The target is a putative pre-16S rRNA nuclease from Cellvibrionales.

Target sequence: MRSTTILAFDYGLSQIGVAIGNTVTKTARPLYLVTATQGKPDWPSIEQLIDEWQPLKLVVGAPVNHEGVDNTMLSHCERFARQLEGRFGLKVTMVDESYSSKEAKSLASTEGHSSDYKDAPIDHYAAAIFLSDFLADT

Starting minibinder sequence: SRAEKILSVMDELVEVAKKIKDKEEAKKEMLKELKKLKKKYGLSEDEYDELIDAIYDFFKGLSLEELIIEMAEVFGISVEEVEKFYERLRKAFQ

The two are predicted to dock like this:
Amino acid sequence: MRSTTILAFDYGLSQIGVAIGNTVTKTARPLYLVTATQGKPDWPSIEQLIDEWQPLKLVVGAPVNHEGVDNTMLSHCERFARQLEGRFGLKVTMVDESYSSKEAKSLASTEGHSSDYKDAPIDHYAAAIFLSDFLADT
Amino acid sequence: SRAEKILSVMDELVEVAKKIKDKEEAKKEMLKELKKLKKKYGLSEDEYDELIDAIYDFFKGLSLEELIIEMAEVFGISVEEVEKFYERLRKAFQ
Repeated sequence: MRSTTILAFDYGLSQIGVAIGNTVTKTARPLYLVTATQGKPDWPSIEQLIDEWQPLKLVVGAPVNHEGVDNTMLSHCERFARQLEGRFGLKVTMVDESYSSKEAKSLASTEGHSSDYKDAPIDHYAAAIFLSDFLADT
Repeated sequence: SRAEKILSVMDELVEVAKKIKDKEEAKKEMLKELKKLKKKYGLSEDEYDELIDAIYDFFKGLSLEELIIEMAEVFGISVEEVEKFYERLRKAFQ
């Protein structure tokens, strides 16, 4: 039986937002926040999510490389995507997250979240947004 | 020791590479074996990540000095030992 599940990751140096999507219904929702310590993911937590949901593939958000910008975060996201693929043997697709962060901030403000995003983490909402866009285009 | 553990893992990965000529197949089999070796030798998450990165670097043909230095520090072995690992992999594919 083939899985209909995709997990998406919004990678950050202190936390990783996780969303789950369904390839049949083409819907996505925020799922979980994984701790990262100076860019090092809590791999046991990620493994547990992958074991539980059995995704058919993974998605990683990455900032678009704009002209003249030194994008160290893109390099971190690329390394994370490689490590995901290497650890779990699943195909990883990278997608543009530039507008998803802006949309997530807007959604968080509307829902009464503070303007200080450290007090109200939104990374799993950002992951759900770009996963939803990914599913709509495929 | 940590160094002996890593050198043993590297030896086993080289042996996998020797058996397979197709580079993409070899990469997949090395990653499968590495997952088993993680359990067998009790590799830390950092050690596992660095070995995954090394496999990807090798098959991409990258020679990142910063990664080699990082690997040596994480593994507790010399830069020369890390370079020997890459050379042994190169010889496996002639």

All structures and binding outcomes here came from computed models of the complex, and none was measured.

## Variant 1: I52N

Applied to this binder, I52N was predicted to be highly detrimental to binding. I52, in binder helix 3, had rested against target G86 and R87, whereas asparagine only grazed target R82. The binder shifted, gaining some contacts but losing the packing of its L31 and Y48. A polar amide was probably a poor substitute for a hydrophobic side chain here.

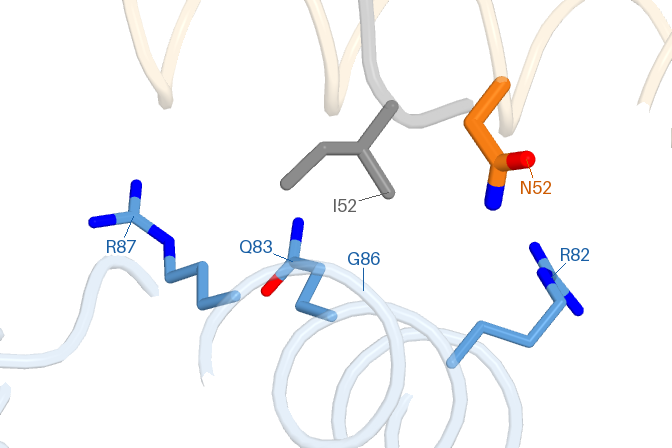
I52N near target R82, Q83, G86 and R87, with the old side chain gray, the new one orange and target residues blue. Dashes in these pictures mark polar contacts in a single prediction; the text goes by what most predictions agree on, which may be fewer bonds.

## Variant 2: E50D

The takeaway for E50D was that predicted binding held roughly steady. The shorter acid on helix 3 kept the salt bridge to target R79, suggesting that either length could serve. Binder I52 lost touch with target R87, and binder E70 with target R79, at little apparent cost. The starting design remained the incumbent.

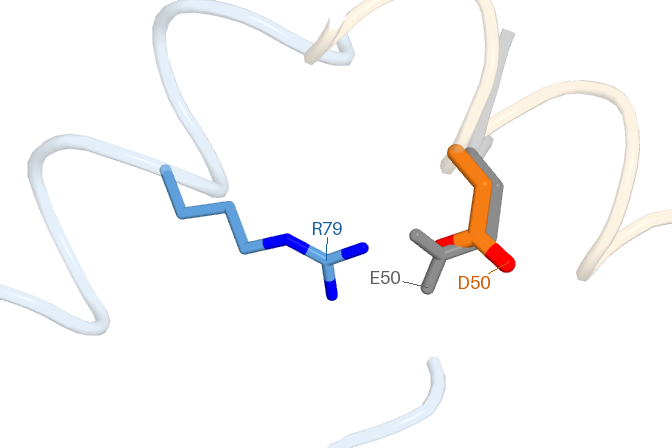
E50D beside target R79.

## Variant 3: V74F

V74F against the incumbent gave the predicted advantage to the variant. Neither residue at this helix 4 position made steady contact with the target. Elsewhere, target Q83 gained hydrogen bonds with binder D49 and D53 and packing from binder I52, while binder E70 lost its salt bridge. The larger ring may have acted indirectly, adjusting how helix 3 sat. V74F was carried forward.

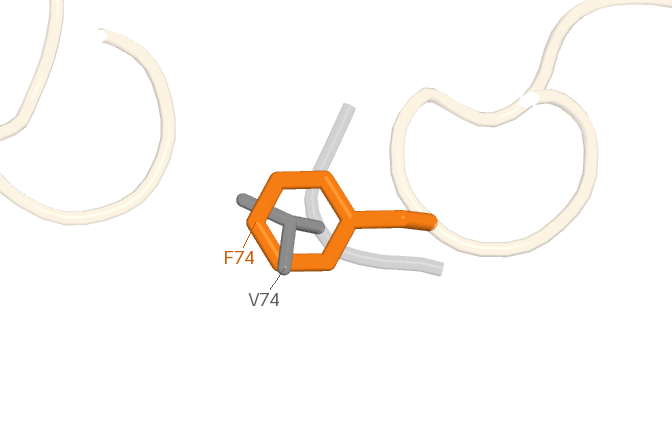
V74F, with no target residue near enough to draw.

## Variant 4: L31I

With L31I, the binder's modelled hold on the target loosened sharply. L31, in helix 2, had lain against target G86, and the variant could not be placed reliably. Glycine leaves the backbone exposed for close packing, and isoleucine, branching nearer its own backbone than leucine, perhaps fitted that surface poorly.

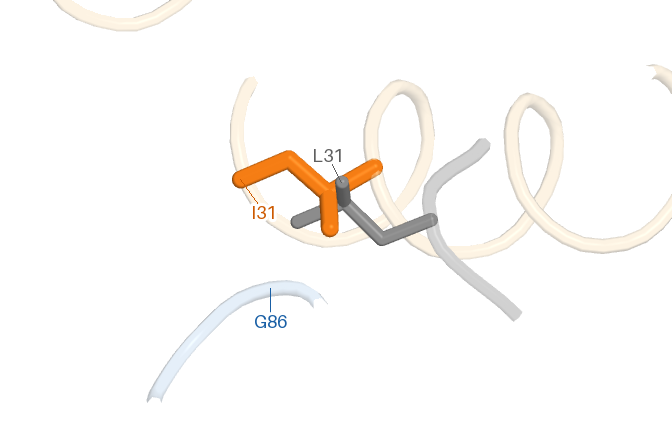
L31I beside target G86.

## Variant 5: I52M

The I52M variant, set against the incumbent, was a weaker predicted binder. Methionine still met target Q83 and G86 but no longer R87. Binder E45 and D46 also lost contacts, although binder K35 gained a hydrogen bond to the backbone of target R87. Taken with I52N, this suggested that the site needed isoleucine's shape as well as its hydrophobicity.

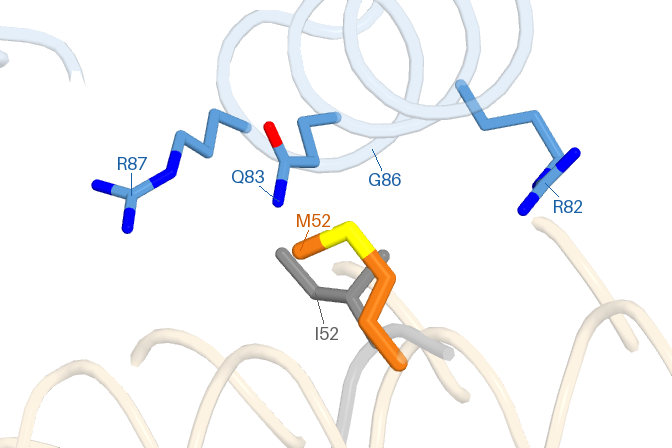
I52M among target R82, Q83, G86 and R87.

## Variant 6: D49S

Carrying D49S, the binder was expected to bind far more readily. The helix 3 aspartate had packed against target Q83 and formed a salt bridge with target R87. Serine kept a backbone hydrogen bond to Q83 and added hydrogen bonds to both residues. A small hydroxyl may have satisfied these partners without the cost of stripping water from a carboxylate. D49S joined V74F in the incumbent.

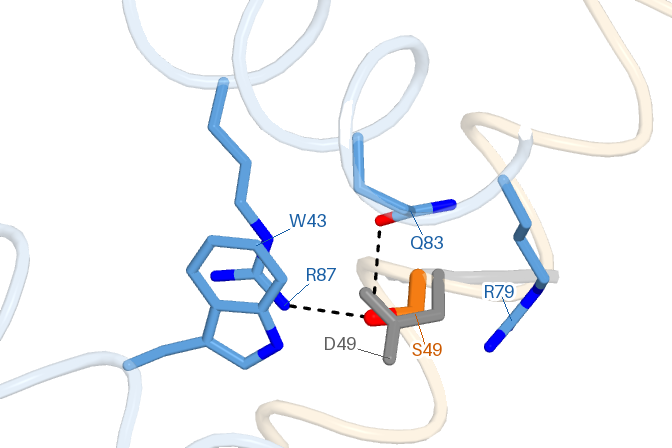
D49S among target W43, R79, Q83 and R87.

## Variant 7: D46N

Applied to the new incumbent, D46N was predicted to harm binding severely. D46, in helix 3, had leaned on target K40 and formed a salt bridge with it, while asparagine made no lasting target contact. Since the two side chains are similar in size, the missing charge was the likely cause.

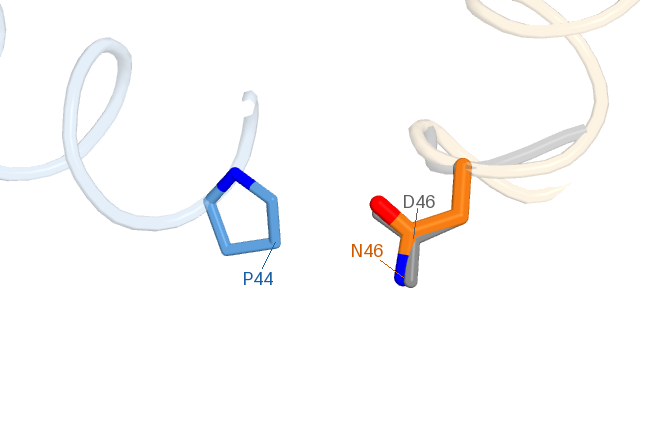
D46N near target P44, with the old binder laid onto the new pose.

## Variant 8: D53S

For D53S, the takeaway was that computed binding deteriorated greatly. From helix 3, D53 had made a salt bridge to target R79 and a hydrogen bond to target Q83. Serine scarcely reached either, and the binder moved on the target. Unlike position 49, this site apparently needed the carboxylate's charge or reach.

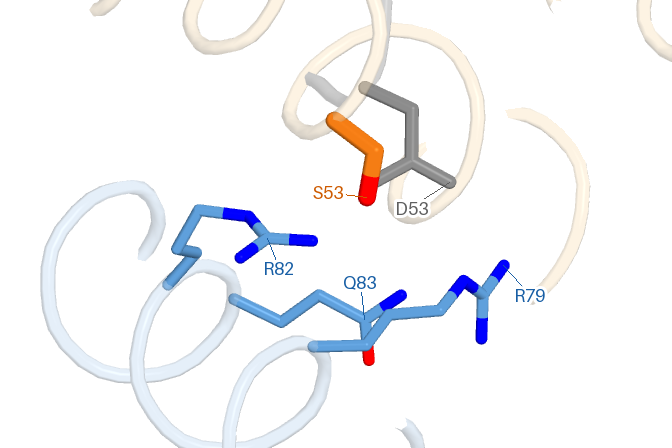
D53S near target R79, R82 and Q83.

## Variant 9: Y56A

Y56A against the incumbent left the incumbent far ahead in predicted binding. This helix 3 tyrosine had packed against target R82 and hydrogen-bonded to target E85. Alanine only brushed R82, and binder E45 lost contacts too. Ring and hydroxyl were removed together, so their contributions could not be separated.

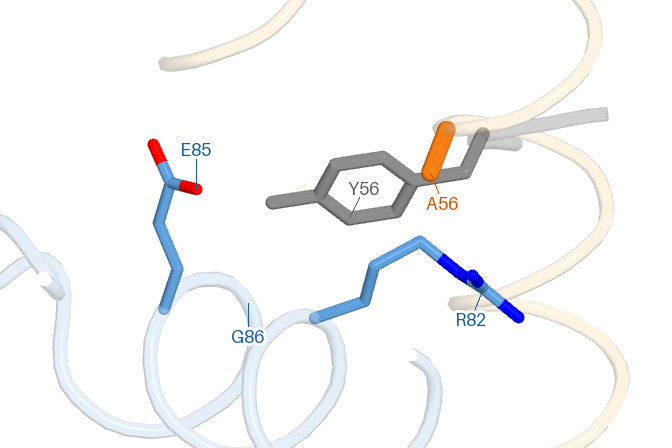
Y56A near target R82, E85 and G86.

## Variant 10: E45D

With E45D, the predicted grip on the target slackened greatly. E45, early in helix 3, had nestled against target W43 and P44 and held target R87 through a salt bridge and a backbone hydrogen bond. The variant had no dependable binding geometry. Charge was conserved, so glutamate's extra methylene probably mattered for reach and packing.

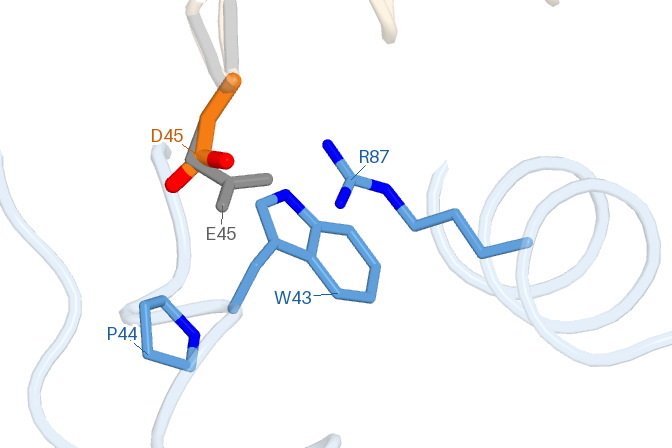
E45D laid onto the earlier design's pose, near target W43, P44 and R87.

## Variant 11: M71S

The M71S variant was modelled as about equivalent to the incumbent. Neither side chain at this helix 4 site engaged the target consistently. Binder E50 lost its salt bridge to target R79, which suggested that this pairing was dispensable. The swap was not kept.

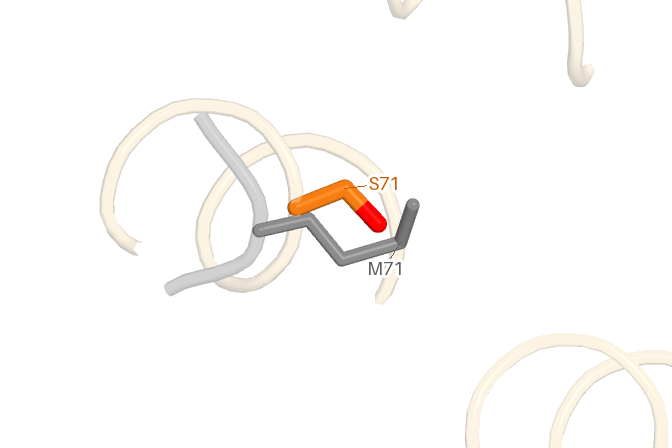
M71S, with no target residue within drawing range.

## Variant 12: E45R

Bearing E45R, the binder was expected to bind much less readily. No trustworthy arrangement of the complex emerged, so the new contacts were unknown. Arginine put a bulky positive group where glutamate had paired with target R87, making repulsion and crowding plausible causes.

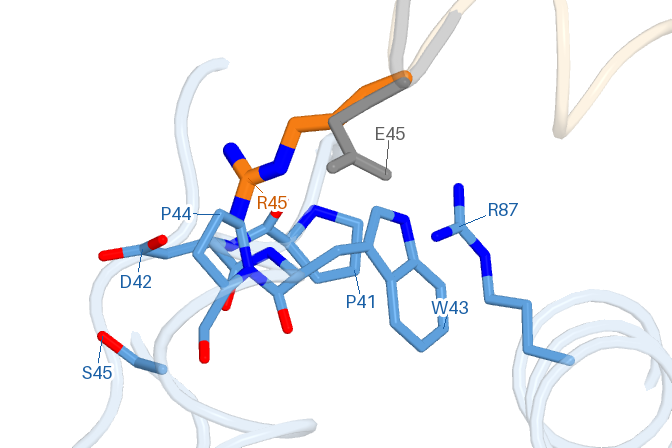
E45R laid onto the earlier design's pose, near target residues including W43, P44 and R87.

## Variant 13: S49A

Applied to the incumbent, S49A was predicted to be detrimental to binding. Alanine kept the backbone hydrogen bond to target Q83 but lost serine's other bonds to target Q83 and R87. Binder E45 and D46 also gave up contacts. Serine's benefit therefore seemed to depend on its hydroxyl as well as any gain from small size.

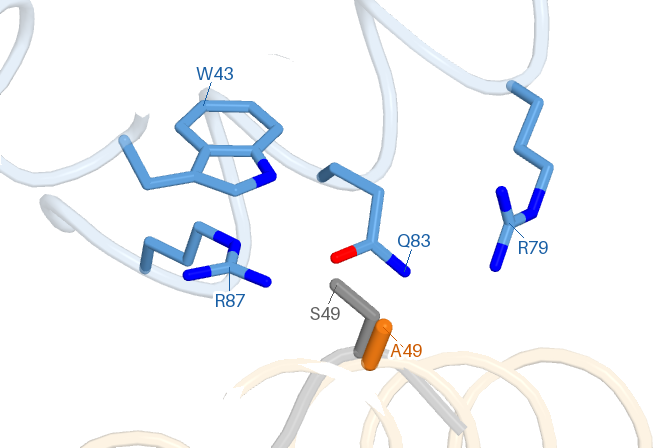
S49A among target W43, R79, Q83 and R87.

## Variant 14: E45K

The takeaway for E45K was a steep fall in predicted binding. Lysine could not replace the salt bridge to target R87, and the binder's placement became uncertain. With a shorter acid and two bases all faring badly, position 45 appeared to need both glutamate's length and its charge.

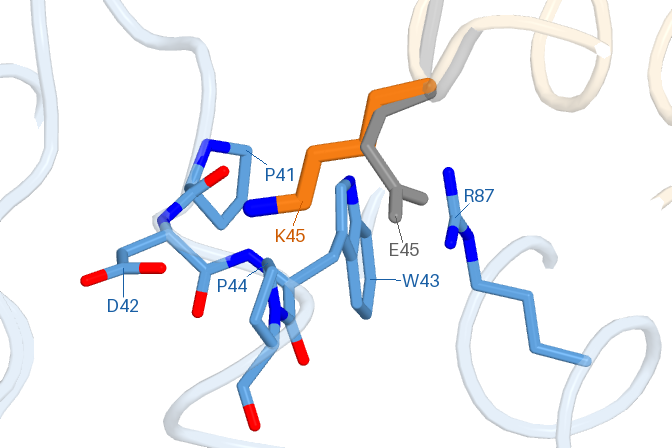
E45K laid onto the earlier design's pose, near target P41, D42, W43, P44 and R87.

## Variant 15: L31V

Between L31V and the incumbent, the computed advantage went to the incumbent. Valine still touched target G86, but binder I52 lost its packing against target R87. Both beta-branched replacements fell short of leucine, pointing to a shape preference. The contacts did not explain why valine cost less than isoleucine.

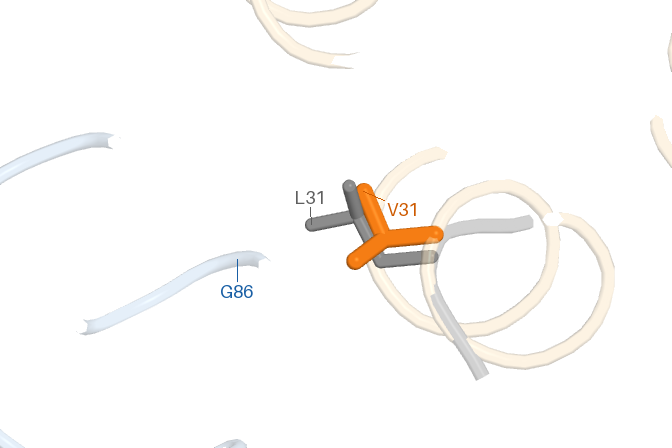
L31V beside target G86.

## Variant 16: D46R

With D46R, the binder's predicted hold weakened drastically. The swap put a positive charge where aspartate had paired with target K40, and no reliable complex resulted. Together with D46N, this suggested a need for negative charge here.

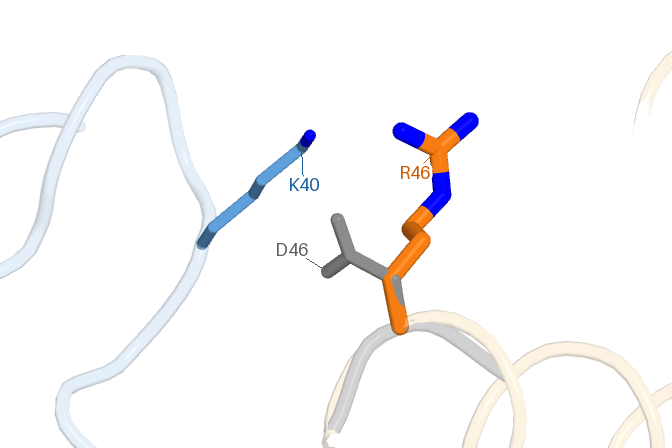
D46R laid onto the earlier design's pose, beside target K40.

## The final design and its lessons

The best design carried V74F and D49S. It was predicted to bind far better than the start, with a confidently modelled interface.

Final sequence: SRAEKILSVMDELVEVAKKIKDKEEAKKEMLKELKKLKKKYGLSEDEYSELIDAIYDFFKGLSLEELIIEMAEFFGISVEEVEKFYERLRKAFQ

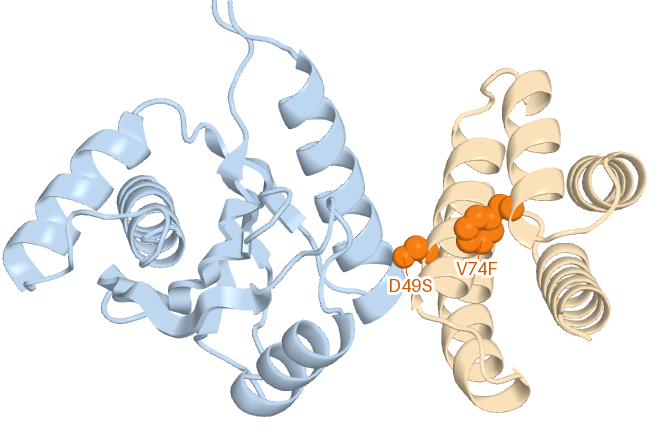
The whole final complex, with the target pale blue, the binder pale orange and the side chains changed by V74F and D49S as orange spheres.

The predictions favored an interface carried by binder helix 3, with acids facing the target's basic residues: glutamate at 45 for target R87, aspartate at 46 for target K40, and aspartate at 53 for target R79 and nearby Q83. Binder position 50 accepted either acid. At binder position 49, a small hydroxyl bonding to target Q83 and R87 was preferred over a salt bridge.

For packing, the models favored binder L31 and I52 over target G86, and binder Y56 against target R82 and E85. Binder Y48 lay against target R87 but was never varied. Phenylalanine at binder position 74 helped without steady target contact.

In the binder, the predictions argued against shortening or reversing the acid at 45, neutralizing or reversing it at 46, trimming D53 or Y56, removing the hydroxyl of S49, and making position 52 polar. Even conservative hydrophobic swaps at 31 and 52 carried a predicted cost.